The target is an Actinomycetes 3-hydroxyacyl-CoA dehydrogenase NAD-binding domain-containing protein.

Target sequence: MTEKECAVTVERVGVVGAGQMGAGIAEVCARAHVDVLVCEQTRELTTAGRARILRSLDRGVSSGKITERERDHAARRLRFTSDL

Starting antibody Fv, numbered sequentially along each chain: VH: QVQLQQSGAELVKPGASVKISCKASGVTSTNYYINWVKQRPGKGLEWIGQISMGSGNTNYNGKFKGKATLTADKSSSTAYMQLSSLSSEDSAVYFCARGDPRDIPSPFEYWGQGTSVTVSS VL: DIQMTQTTSSLSASLGDRVTISCRASQDVMVFLNWYQQKPDGTVKLLIYYADELQSGVPSRFSGSGSGTDYSLTISNLEQEDIATYFCQQNYDEPLTFGGGTKLEIK

The predicted pose of the binder on its target:
Amino acid sequence: MTEKECAVTVERVGVVGAGQMGAGIAEVCARAHVDVLVCEQTRELTTAGRARILRSLDRGVSSGKITERERDHAARRLRFTSDL
Amino acid sequence: QVQLQQSGAELVKPGASVKISCKASGVTSTNYYINWVKQRPGKGLEWIGQISMGSGNTNYNGKFKGKATLTADKSSSTAYMQLSSLSSEDSAVYFCARGDPRDIPSPFEYWGQGTSVTVSS
Amino acid sequence: DIQMTQTTSSLSASLGDRVTISCRASQDVMVFLNWYQQKPDGTVKLLIYYADELQSGVPSRFSGSGSGTDYSLTISNLEQEDIATYFCQQNYDEPLTFGGGTKLEIK
């Protein structure tokens, strides 16, 4: 492993809509250590989508699919907006 | 470089109202939020609420509903906070602070210098 | 509302020391935890966001750690300019709330 593989390149993904499919995509990408920007049309929809994704991560901890550390790492990859 | 410039200190009487301004400079768009924070002497910080500079939409801490009114003037990049029915408990330093609209709710990246409001009889 | 507690209100240390300031949330805030510095002249700066991410322009001697309900700000190699009051703040849920602050003084 040399210079390029030791240099972390952060990738970003935009997700439009935090409904069932968009939330799932955002969660999977965040758990893969990809920066995710989730966008909804309104602040209310953004807040609801954020709660859905965070609740899903927390359920992953409860079910034993991920650790609290993995949950926290995923959570910090997520950003939420209603203003593109 | 983003900078937030607040209006000067206010000395006001109980029962009056006061309006504090927060002017943003160095910004490239109106797509951001201005938050307002209260700090009484020797006390911690209390979040009052926020206003979208783009839409004018507001979101308040319920503790400050009826006390604080947030408005914005897009053309001058200036946010305002009016405090009504002033009492001694309103004597404080009030800060404006900017959050990133792509990180809701966001950390407060830029802060104004603070505006001292003193309510005296 | 989520209460943020900084049990140490005042702390004295010497130049060059390593200082740790603690913050506890009344519930799990999933690393949605920020640290601010307020200088004696009243100016406020963001230091750390998402519990451990350093804001641009902040010296690397500042670091954050923690998860769940317990978080810390660490200042290594304390310098004179670090005299300030330090506040934690959660942005997990509204209303946004701050800790009571920890005033750092240099002996």

Every structure and outcome here is a computer prediction, with no laboratory measurement behind it.

Q: With VH I104F and VL N91F, is the binder predicted to hold the target more firmly?

A: Yes, more firmly, so this design becomes the template for the next step. VH Ile104 lay against the target's Phe80 and Thr81. Phe104 reaches Arg43 and Thr46, keeping the backbone hydrogen bond to Phe80. VL 91 bonds to the target's Arg50 through its backbone either way. The rings may fill space better, though neither is tested alone.

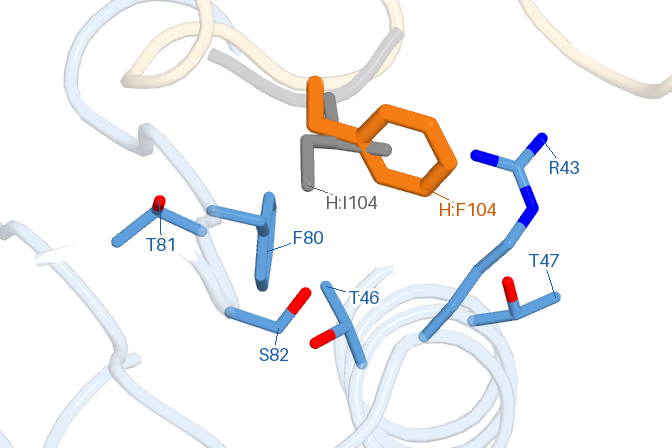
VH I104F (old side chain gray, new orange) beside target Arg43, Thr46, Phe80 and Thr81 (blue). Each close-up shows one of several predicted models, with close polar atoms joined by dashes; the text goes by what most predictions agree on, which may be fewer bonds.

Q: In which direction do VL F91L and Y92L push predicted binding?

A: Downward, and the template stands. Both positions keep their backbone bonds to the target's Arg50, but Leu92 loses the contact Tyr92 made with its Leu54. Leucine may be too small to replace these rings.

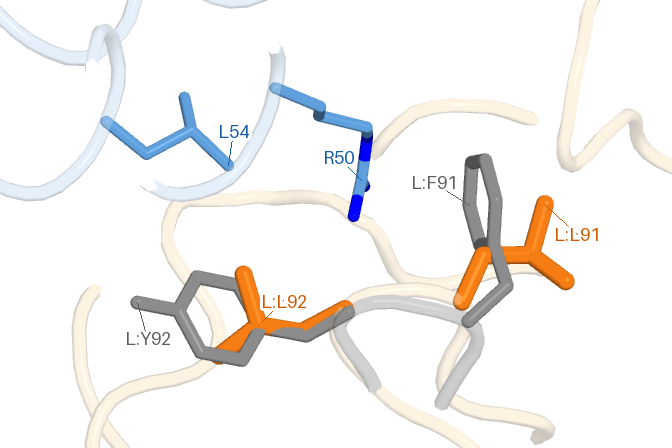
VL F91L and Y92L with target Arg50 and Leu54.

Q: What is the verdict on VL Y50H and E94M: tighter, looser or the same predicted binding?

A: About the same, so neither is kept. VL His50 holds the target's Arg76 but loses tyrosine's contacts with Arg79, and VL Met94 gives up a salt bridge to Arg43. New contacts elsewhere, including VL Ser67 with the target's Asp72, may compensate.

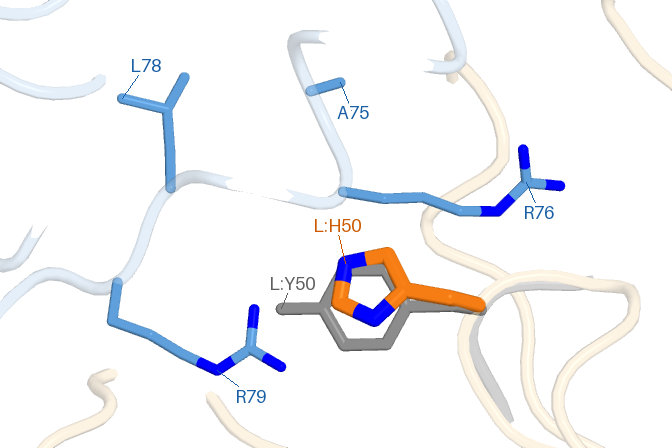
VL Y50H with target Arg76 and Arg79.

Q: Would VH Y33W and VL F32W give a firmer modelled grip?

A: No, a far weaker one, and both are dropped. VH 33 trades a hydrogen bond to the target's Asp83 for contact with Arg43. VL Trp32 adds the target's Arg50 and Phe80 to the Leu54 and Ala75 that phenylalanine touched. More contact need not mean a better fit, and these bulky rings may crowd the interface.

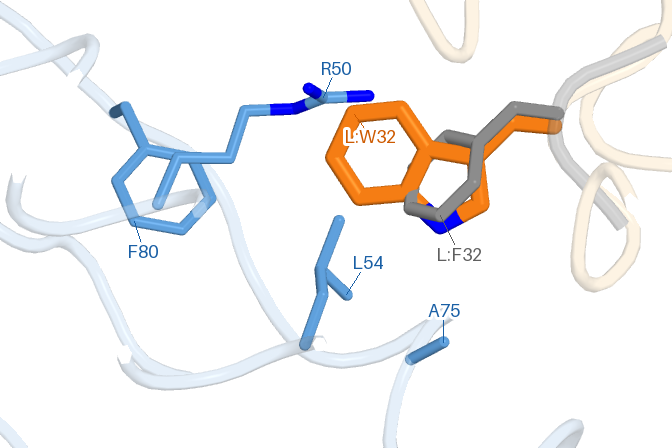
VL F32W with target Arg50, Leu54, Ala75 and Phe80.

Q: Which way do VH N31S and P105M move expected binding?

A: Upward, and both enter the template. VH 31 only grazes the target's Asp83 before and after, while Met105 rests on Arg50 as proline did. The changes lie nearby: VH Tyr33 gains a hydrogen bond to the target's Thr81, and VH Asp100 replaces VH Asp103 as the salt-bridge partner of Arg79. Removing a rigid proline may let the loop resettle.

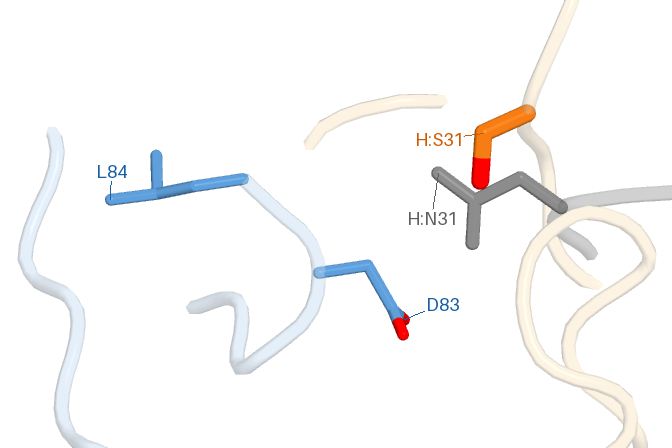
VH N31S with target Asp83 and Leu84.

Q: Is predicted binding tighter, looser or the same with VH R102L, VL A51K and VL D93R?

A: Tighter, and all three join the template. VL Ala51 had no lasting contact, whereas Lys51 forms a salt bridge with the target's Asp72. VH Leu102, like the arginine, only brushes the target's Leu37 and Arg79, but removes a positive charge near the latter. VL 93 stays marginal to Arg50. The new bridge is a plausible contributor, though it is not isolated.

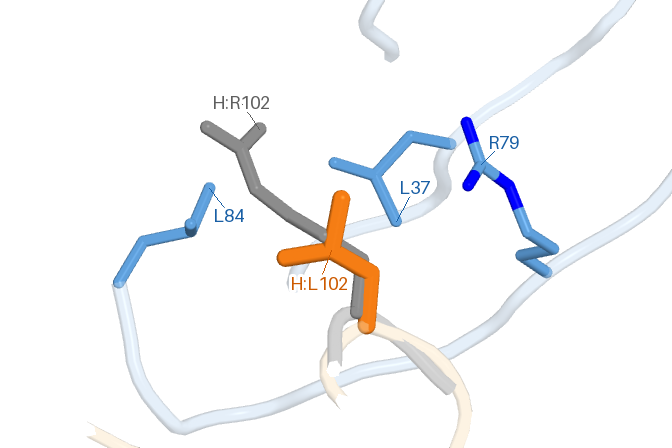
VH R102L with target Leu37, Arg79 and Leu84.

Q: Do VH S52N and D100T make the modelled hold firmer?

A: No, it is about as firm as before, and the template is unchanged. VH 52 goes from hydrogen bonding with the target's Asp83 to leaning on it, while VH Asn57 supplies a replacement bond. VH Thr100 touches the target's Arg79 without aspartate's salt bridge, which therefore seems dispensable.

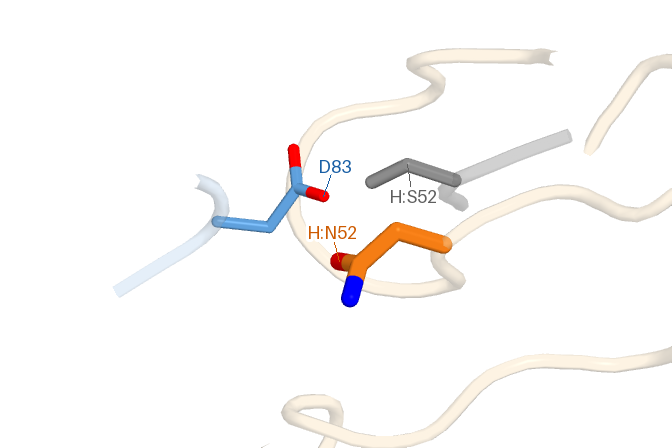
VH S52N with target Asp83.

Q: In which direction do VH F104Y and M105A push predicted binding?

A: Nowhere; it stays roughly put, as does the template. Tyr104 keeps phenylalanine's contacts and adds a hydrogen bond to the target's Thr47. Ala105 still meets its Arg50, suggesting that methionine's length is not essential.

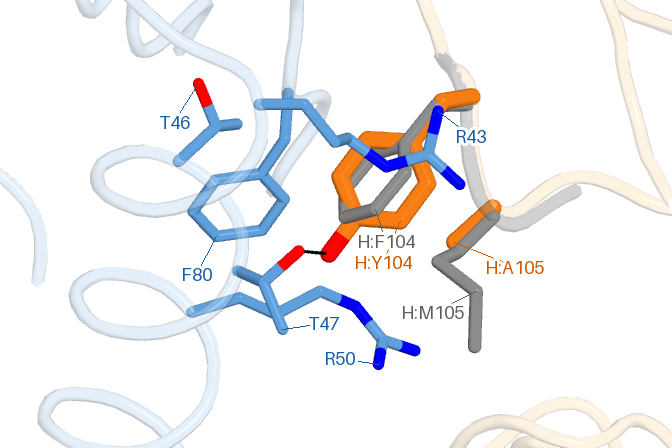
VH F104Y and M105A with target Arg43, Thr46, Thr47, Arg50 and Phe80.

Q: What is the computed verdict on VH S31Y, VH Q50E and VL Y50W?

A: Looser, so none is kept. VH 31 remains peripheral, and VH Glu50 turns a hydrogen bond with the target's Arg43 into a salt bridge. However, VL Trp50 loses tyrosine's backbone bond to Arg76, and VH Phe104 slips off Arg50. These losses may outweigh the added charge pair.

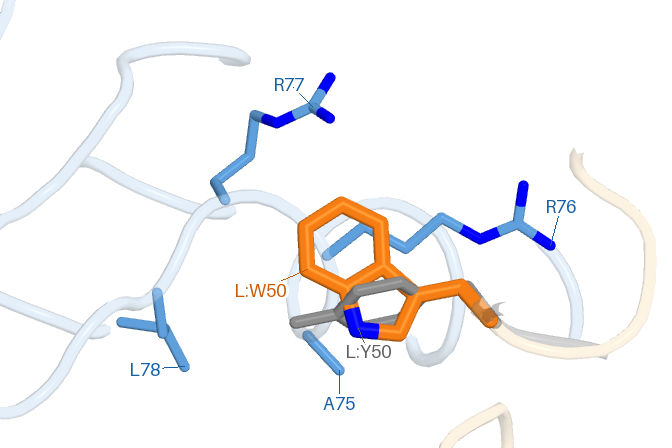
VL Y50W with target Ala75 and Arg76.

Q: With VH S31N, Y33G and F104K, is a firmer hold expected?

A: No, a weaker one, and the template stands. VH 31 changes little, but Gly33 forfeits tyrosine's hydrogen bonds to the target's Thr81 and Asp83. Lys104 keeps its backbone bond while losing the ring's packing on the target's Thr46, Arg50 and Phe80, and it brings positive charge close to Arg43. Either substitution could be costly.

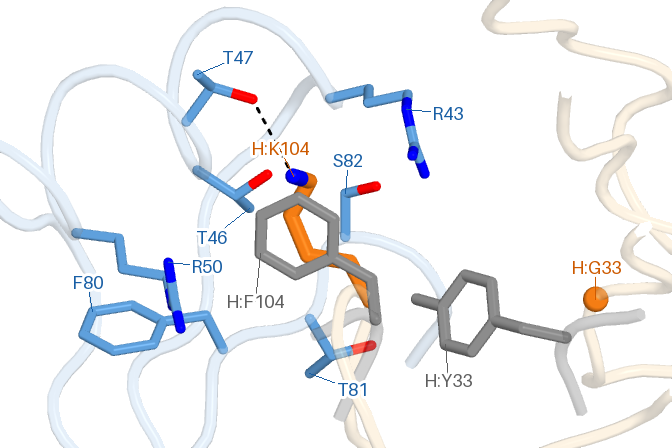
VH F104K and Y33G with target Arg43, Arg50, Phe80 and Thr81.

Q: Where do VH L102M, VL E53S and VL Y92F take predicted binding?

A: It stays about level, and they are set aside. VH Met102 makes fuller contact with the target's Leu37, while VL Ser53 replaces a salt bridge to Arg76 with a hydrogen bond. VL Phe92 preserves tyrosine's contacts with the target's Arg50 and Leu54, so the hydroxyl appears unnecessary.

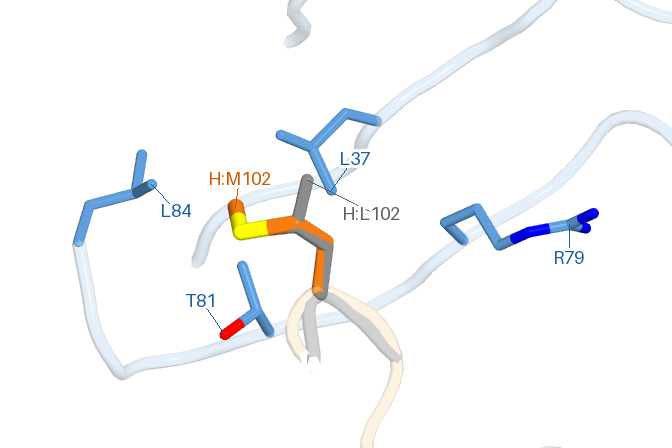
VH L102M with target Leu37, Arg79, Thr81 and Leu84.

Q: Tighter, looser or the same: what is predicted for VH S31T and Y33F?

A: Much the same, leaving the template in place. Thr31 settles closer against the target's Asp83. Phe33 still lies on that residue but cannot hydrogen bond to it or to Thr81. Alongside the glycine and tryptophan results, this hints that ring size matters more than the hydroxyl.

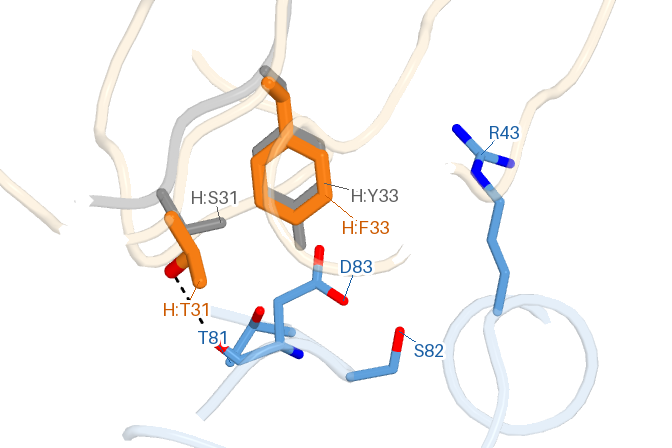
VH S31T and Y33F with target Thr81 and Asp83.

Q: Would VH S31N and S52N strengthen the modelled hold?

A: No, it is about as firm, and neither is adopted. Asn31 gains a hydrogen bond to the backbone of the target's Asp83. Asn52 loses serine's bond to that residue, and VH Asn57 again steps in. Asp83 seems to accept several arrangements of polar partners.

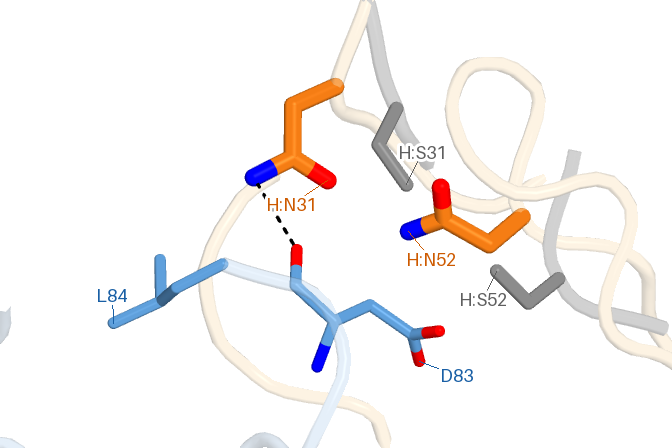
VH S31N and S52N with target Asp83 and Leu84.

Q: Which way do VH N59G, VL F32I and VL F91M push expected binding?

A: Downward, so the template stays. VH Gly59 nearly loses asparagine's contact with the target's Arg43, and VL Ile32 reaches Leu54 but no longer Ala75. VL Met91 retains the backbone bond to Arg50. Reduced packing is a likely cause, although its source cannot be singled out.

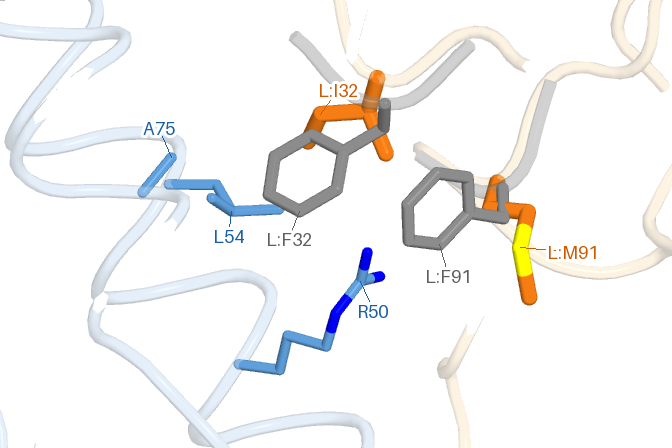
VL F32I and F91M with target Arg50, Leu54 and Ala75.

Q: What is the computed verdict on VH N59F, VL F32E and VL Y50W?

A: Far looser, and all are discarded. VH 59 still touches the target's Arg43. VL Glu32 gains a salt bridge to Arg50 but leaves Ala75, and VL Trp50 again lacks the backbone bond to Arg76. VL Asp28 also loses its bridge to the target's Arg71. Placing a charge beside its nonpolar Leu54 may cost more than the new pairing returns.

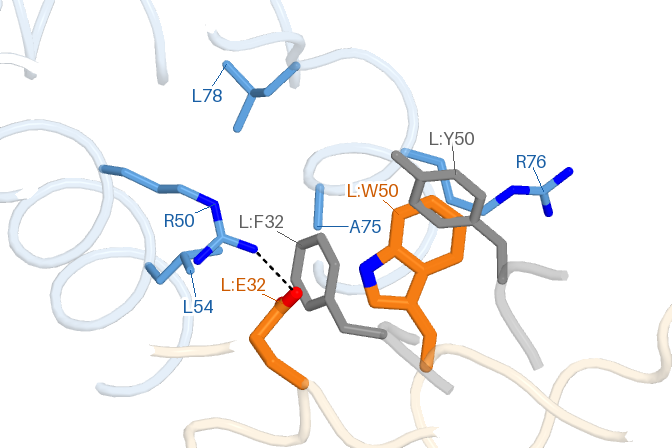
VL F32E and Y50W with target Arg50, Leu54, Ala75 and Arg76.

Q: Do VH L102G, VL F32K and VL F91W firm up the predicted hold?

A: No, it is far weaker, and the template stands. VH 102 remains marginal, and VL Trp91 keeps the backbone bond. VL Lys32 abandons the target's Ala75 and sits near the like-charged Arg50, while the bridge from VL Lys51 to Asp72 disappears. Both charges at VL 32 accompany large losses, suggesting a site that prefers a nonpolar ring.

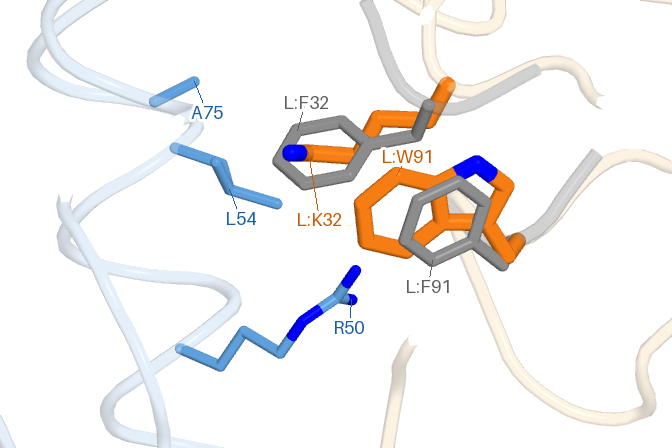
VL F32K and F91W with target Arg50, Leu54 and Ala75.

The best design is the template from the sixth step, carrying VH N31S, R102L, I104F and P105M with VL A51K, N91F and D93R. It is predicted to bind far better than the start, with a confidently modelled interface.

Its sequence: VH: QVQLQQSGAELVKPGASVKISCKASGVTSTSYYINWVKQRPGKGLEWIGQISMGSGNTNYNGKFKGKATLTADKSSSTAYMQLSSLSSEDSAVYFCARGDPLDFMSPFEYWGQGTSVTVSS VL: DIQMTQTTSSLSASLGDRVTISCRASQDVMVFLNWYQQKPDGTVKLLIYYKDELQSGVPSRFSGSGSGTDYSLTISNLEQEDIATYFCQQFYREPLTFGGGTKLEIK

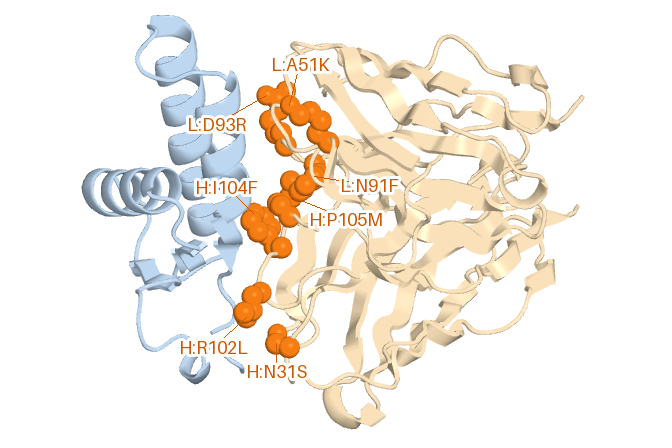
The final complex, with the target pale blue, the binder pale orange and side chains that differ from the start as orange spheres.

Since mutations always came in groups, each position's role is inferred. The predictions favor phenylalanine or tyrosine at VH 104, among the target's Arg43, Thr46, Arg50 and Phe80, and at VH 33, against its Asp83. They also favor such a ring at VL 92 and phenylalanine at VL 32, both covering the target's Leu54. Phenylalanine is preferred at VL 91 too, though its backbone contact does not explain why.

Around these rings, the favored design pairs VL Lys51 with the target's Asp72 and sets acidic side chains against its arginines, although several of those acidic bridges appear replaceable. Small polar residues suit VH 31 and 52. The predictions discourage charge or a change of size at VL 32, lysine at VH 104, glycine at VH 33, and tryptophan at VH 33 or VL 50.